# A minibinder against an aphid DUF4806 protein

A phenylalanine on a loop, with an aspartate two residues before it and helical leucines nearby, marked our site on the target, a DUF4806 domain-containing protein from Aphidinae. Every structure and binding effect here was computed, and none was measured in a laboratory.

The target sequence: MSADCPLPIDNEIDLNILEDKTLGDLKFKNNLIHELSCVGGKHLKAAVKRIMSKLFTNSFLSMFSFSGKKGKKKFCDLFILPIILKSIKKQLKFKNTSDHEIEEPIKIYLAQAPFADKNKK

The starting minibinder, 91 residues long: MSEEEEGLSEEERKELRKKQAADLIETFRDFYSIAVRRKAGKNLEGREEGRRLAKIVENMAKTMKELAPDDKELQKEFKKGVEELIKLLLS

Co-folded model of the target and the binder:
Amino acid sequence: MSADCPLPIDNEIDLNILEDKTLGDLKFKNNLIHELSCVGGKHLKAAVKRIMSKLFTNSFLSMFSFSGKKGKKKFCDLFILPIILKSIKKQLKFKNTSDHEIEEPIKIYLAQAPFADKNKK
Amino acid sequence: MSEEEEGLSEEERKELRKKQAADLIETFRDFYSIAVRRKAGKNLEGREEGRRLAKIVENMAKTMKELAPDDKELQKEFKKGVEELIKLLLS
């Protein structure tokens, strides 16, 4: 399943392909949710970071903010967002976590994406 | 879909299709809510994206007929929702 989809996503064409598959192919959607639910993470923030880094490059994410501030693209309007939310809630320790609680570390990850590769040094 | 049914009893196949129909309804609901937000925020980036998405949604109505062939009320209600969403995407 994951081998049929180019992850991490680094451009809008590949994002559209991924999202179209999650909408049009229920087997693909459920397999992706399962894979993302297995990345682990001791705490919510760590699990979210692992999912985001598996799905996207930081350079691509630098084009987004969660709500689309300052001319950036809106992450909250992506069809992949429900997939991320479901993937977190599929993990037993996070099954009762609200969407809002999951979205907060997503916002933080997006805000940090423009600087993430510069901190490798 | 038919590959997941391989080796299953008839009762197991019916149960799988019920689960898949519920998954499709959930997928449609998520898609609808995002499409409404995108339209309200004018984030649909032109008529080409609306037409592309409308094609995907139209196929969902066909898929529901396959998953729930004996539930005509569900098919009708789902198709009605699909038609509403297509109007939004193309408006």

That phenylalanine was the target's Phe79, and the binder met it and the neighbouring Leu23 with its first two helices. A script introduced mutations one at a time into the best design so far, which we call the parent.

## Q20N

Owing to Q20N, the modelled complex became neither clearly stronger nor weaker. The binder's Gln20, in helix 1, only grazed the target's Leu26, as did the shorter asparagine. Elsewhere, binder Arg38 gained a salt bridge to target Glu19, with no evident benefit. We kept the parent.

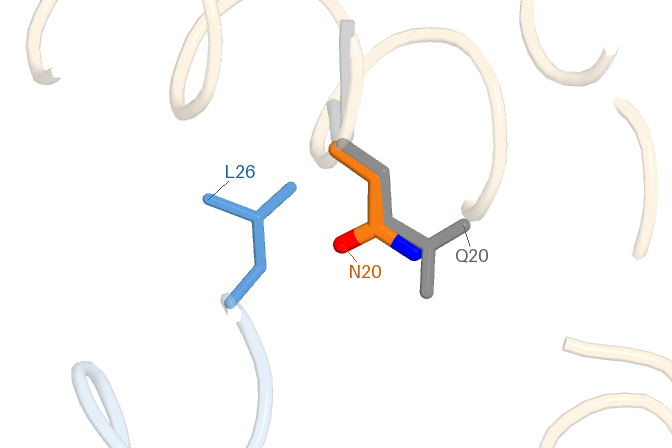
Q20N beside the target's Leu26, with the old side chain gray, the new one orange and the target blue. Each close-up shows one of several predicted models, with close polar atoms joined by dashes; only those that persist from model to model count as bonds in the text.

## L24E

The L24E variant, set against the parent, was a weaker predicted binder. Leu24, in the binder's first helix, had packed against the target's Leu26, which glutamate hardly reached. Losing that hydrophobic contact probably outweighed the gains elsewhere, including the same Arg38 salt bridge, and leucine stayed.

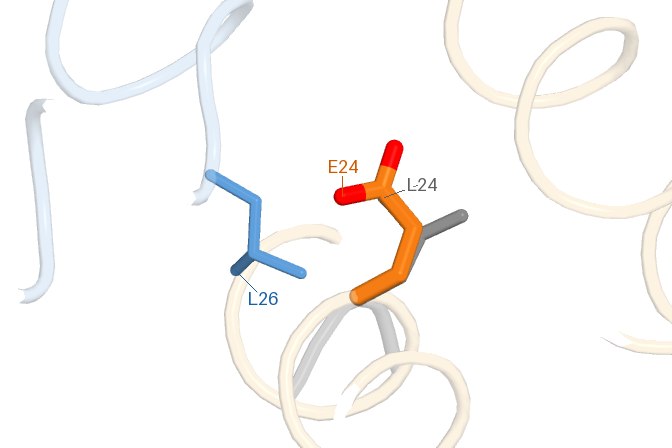
L24E beside the target's Leu26.

## F31Y

F31Y: a worse binder, by prediction. Phe31, in helix 1, lay against the target's Leu23 and Phe79. Tyrosine kept both contacts and added a hydrogen bond to target Thr22, but binder Asn43 lost its bond to target Asp77. The hydroxyl may have crowded a hydrophobic spot, and we left it behind.

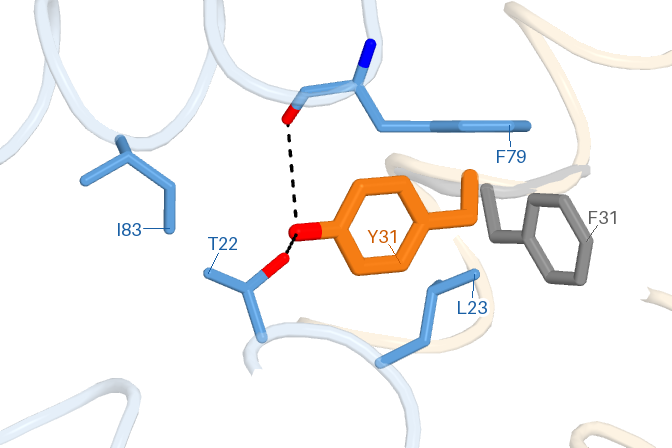
F31Y among the target's Thr22, Leu23, Phe79 and Ile83.

## D30P

D30P was likely, relative to the parent, highly detrimental to predicted binding. The binder's Asp30 had rested on the target's Pro82 and formed a salt bridge with its Lys86. With proline, the complex could not be modelled confidently. Proline lacks both the charge and the backbone hydrogen that a helix needs, so it may have disrupted helix 1 as well. Aspartate stayed.

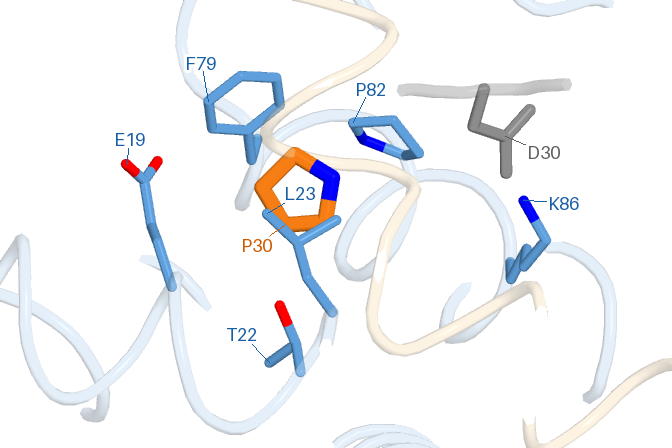
D30P laid onto the parent's pose, near the target's Glu19, Thr22, Leu23, Phe79, Pro82 and Lys86.

## N43E

What N43E produced was tighter predicted binding. Asn43, in a binder loop, had hydrogen-bonded to the target's Asp77. The longer glutamate packed against both that residue and target Lys74, forming a salt bridge with the lysine. This attraction plausibly outweighed the repulsion from Asp77. Binder Arg38 also traded its packing on Asp77 for the bridge to target Glu19. This design became the parent.

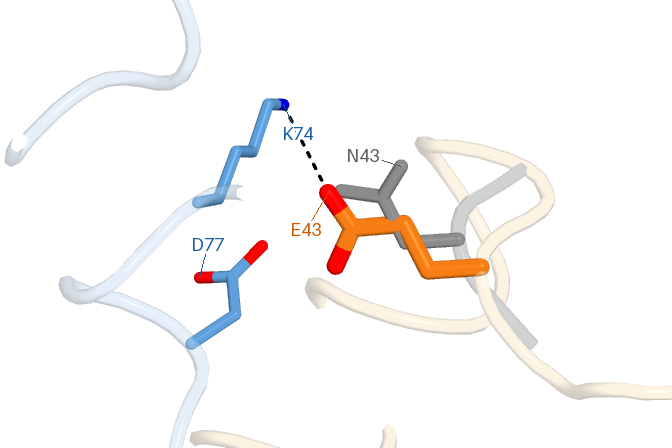
N43E with the target's Lys74 and Asp77.

## S33R

What S33R did to predicted binding was leave it about as it was. Ser33, in helix 1, had no lasting contact with the target, and arginine merely brushed the target's Pro82. The charge found no partner, and the parent stood.

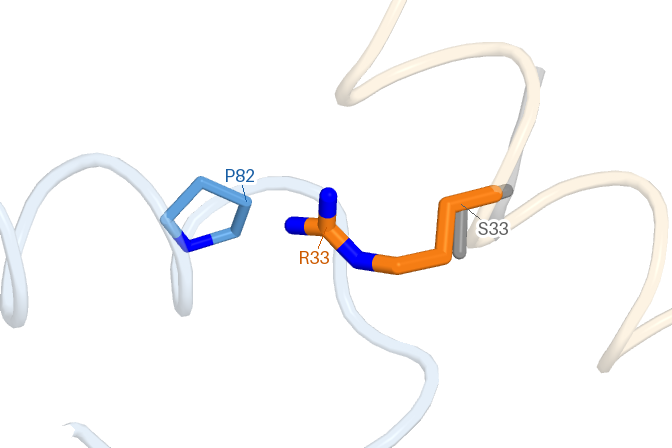
S33R near the target's Pro82.

## M60I

Owing to M60I, the modelled complex weakened. Methionine and isoleucine both packed on the target's Leu23 from helix 2, although binder Glu43 lost its packing on target Asp77. The contacts left the cause unclear, but a side chain that branches close to the backbone may have fitted less well. We kept methionine.

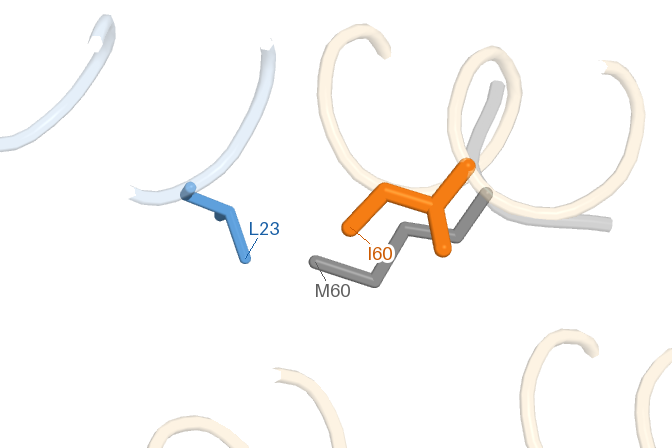
M60I against the target's Leu23.

## F31M

The F31M variant, compared with the parent, was a stronger predicted binder. Methionine touched the same target residues as the ring had, Leu23 and Phe79, while binder Glu26 switched its salt bridge from target Lys86 to Lys29. Taken with the tyrosine result, this suggested that a flexible, nonpolar chain fitted here better than a rigid ring. The new parent carried N43E/F31M.

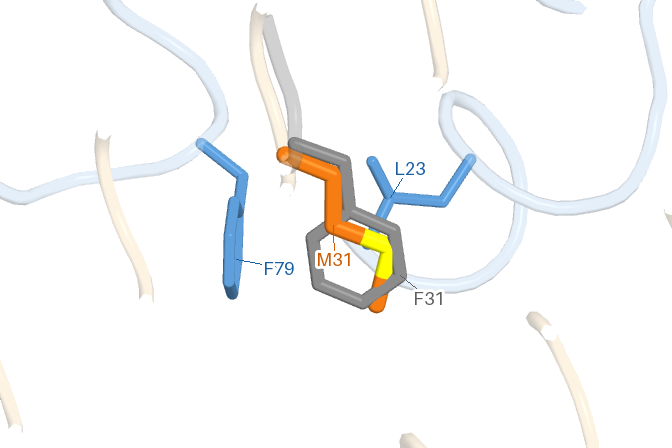
F31M against the target's Leu23 and Phe79.

## E48A

E48A: no real change in predicted binding. Neither glutamate nor alanine at this helix 2 position made steady contact with the target, so there was presumably little to lose. We did not adopt it.

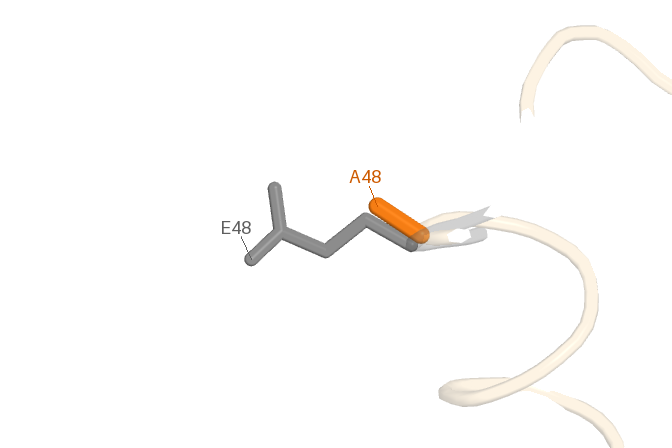
E48A, with no target residue close enough to be drawn.

## L24F

L24F was expected to be strongly detrimental to binding. Phenylalanine still packed on the target's Leu26, but other contacts shifted. Binder Glu26 swung back from target Lys29 to Lys86, and binder Arg52 packed on target Asn16 in place of Asp20. The ring may have been too bulky for the partners to seat as before. With glutamate also disfavored, this position seemed to need both leucine's size and its hydrophobicity, and we kept it.

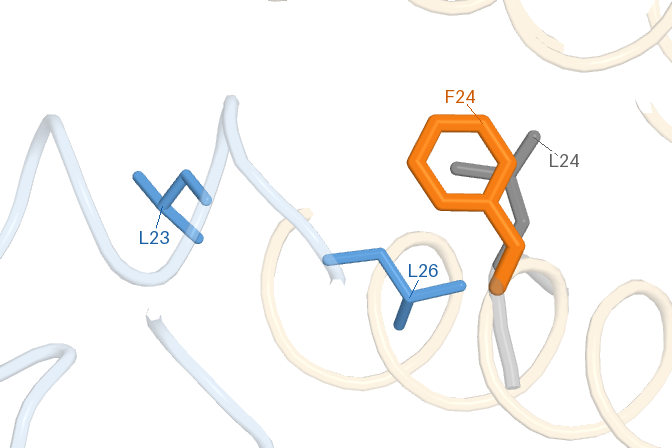
L24F beside the target's Leu23 and Leu26.

## V57A

What V57A produced was essentially unaltered predicted binding. Neither side chain steadily touched the target from this point on helix 2. Binder Asp23 picked up packing on target Leu26, and binder Arg52 on target Asn16, to no clear effect. Valine stayed.

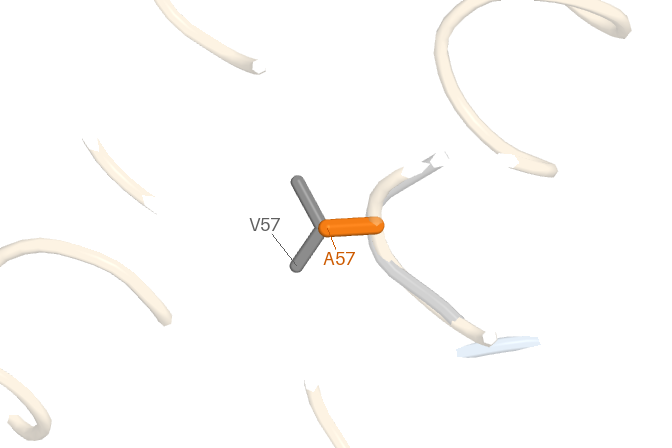
V57A, with no target residue within drawing range.

## L53V

What L53V did to predicted binding was weaken it. Leu53, in the binder's second helix, packed on the target's Phe79, and valine did too. The retained contact did not explain the loss, though valine is shorter and less suited to helices, and may have covered the ring less well. Leucine remained.

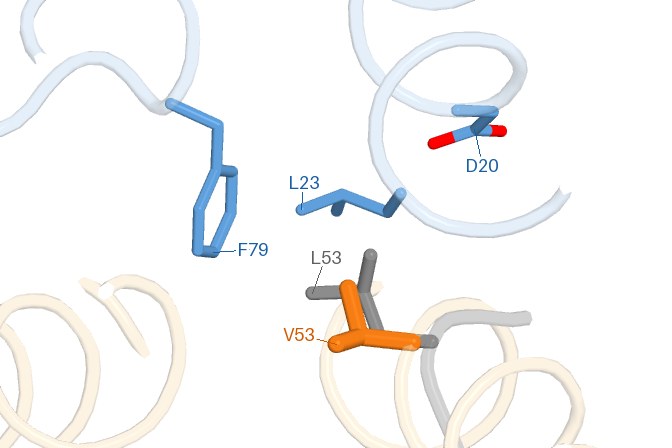
L53V near the target's Asp20, Leu23 and Phe79.

## T63E

With T63E, the modelled complex held about as before. Threonine had made no steady target contact from helix 2, and glutamate only skimmed the target's Gly24, which offered no side chain to pair with. The parent was unchanged.

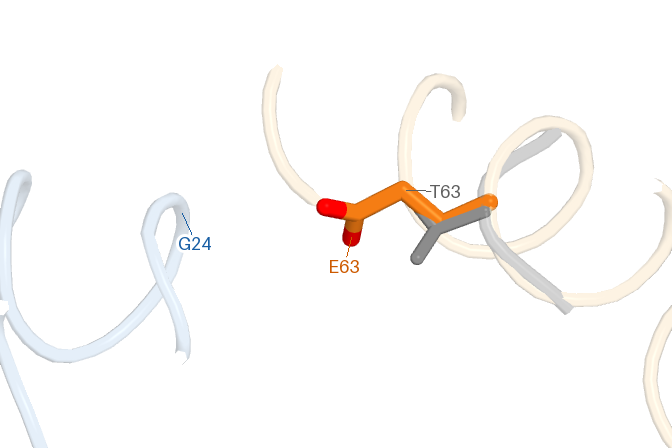
T63E near the target's Gly24.

## R52F

The R52F variant, set against the parent, was a far weaker predicted binder. Arg52, in helix 2, had both packed on the target's Asp20 and formed a salt bridge with it. Phenylalanine made no stable contact at all. An uncharged ring could not pair with the carboxylate, which probably accounted for the loss, and arginine stayed.

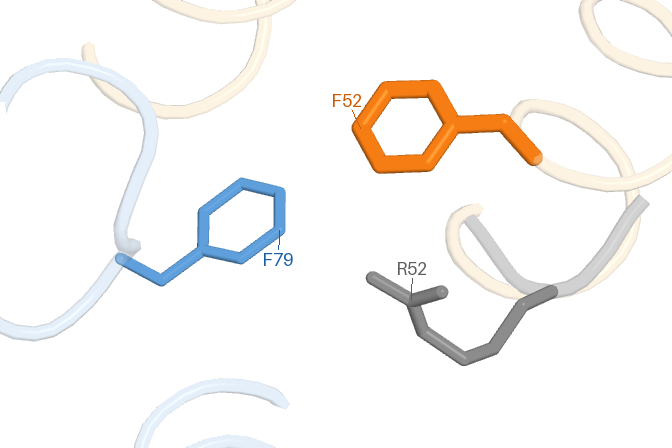
R52F with the parent laid onto the variant's pose, near the target's Phe79.

## E77D

E77D: much the same predicted binding. The binder's Glu77 sat in helix 3, without steady target contact, and aspartate kept the charge while making none either. We kept the parent.

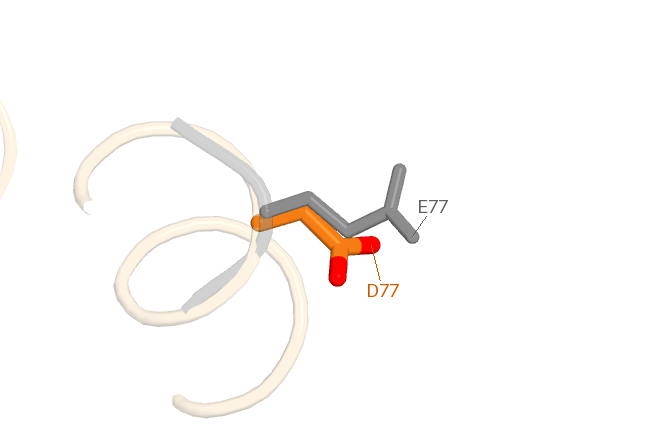
E77D, with no target residue near enough to be shown.

## D23Q

D23Q was likely neutral for predicted binding. The binder's Asp23, in helix 1, hydrogen-bonded to the target's Asn30, and glutamine preserved that bond, suggesting that it needed no charge. Binder Leu24 lost its packing on target Leu26 without a clear penalty, so that contact alone may not explain why leucine was preferred there. We did not carry the mutation forward.

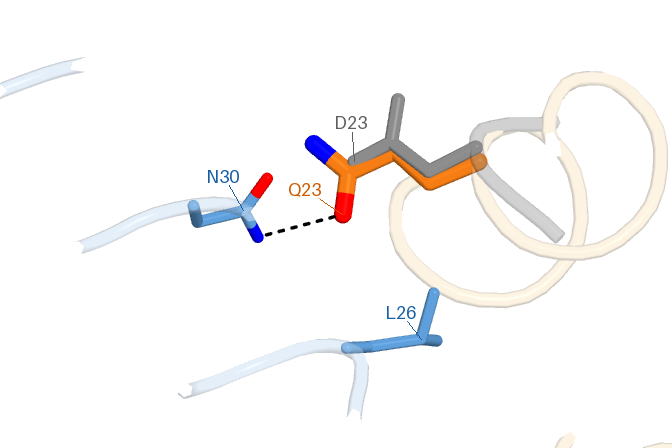
D23Q with the target's Leu26 and Asn30.

## S33R on the N43E/F31M parent

What S33R produced on this parent was, again, little change in predicted binding. Where serine had made no steady contact, arginine once more only grazed the target's Pro82. Serine stayed.

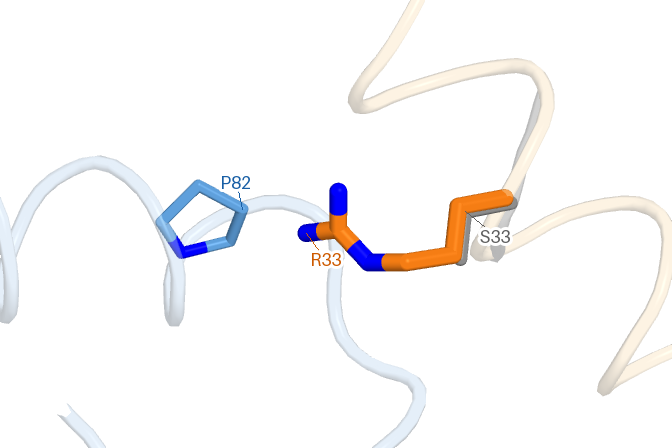
S33R on the N43E/F31M parent, near the target's Pro82.

## What this target wanted from a binder

The best design overall was N43E/F31M, with a confidently modelled interface and far better predicted binding than the start.

Its sequence: MSEEEEGLSEEERKELRKKQAADLIETFRDMYSIAVRRKAGKELEGREEGRRLAKIVENMAKTMKELAPDDKELQKEFKKGVEELIKLLLS

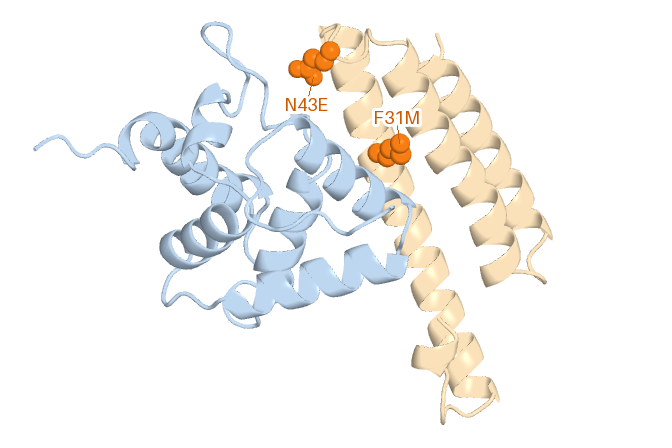
The whole final complex, with the target pale blue, the binder pale orange and the side chains that differ from the start as orange spheres.

The predictions favored a closely fitted hydrophobic centre over the target's Leu23 and Phe79. On the binder, that meant flexible methionine at 31 and leucine at 53, alongside the untested Ile34 and Ile56. Leucine was also preferred at 24, facing target Leu26, and methionine at 60, although Met60 made no steady target contact in the final model.

Around that centre, they favored matched charges: binder Arg52 against target Asp20, binder Asp30 against target Lys86, and glutamate at 43 beside target Lys74, though that last pair showed only packing in the final model. The binder's Arg37 and Arg38 held the target's loop around Asp77 but were never mutated. At binder position 23, either aspartate or glutamine served to hydrogen-bond with target Asn30.

The predictions most strongly disfavored proline at binder position 30 and phenylalanine at 24 or 52. They also went against glutamate at 24, tyrosine at 31, and the beta-branched valine at 53 and isoleucine at 60. Mutations at 20, 33, 48, 57, 63 and 77, where the binder had little or no contact with the target, made little predicted difference.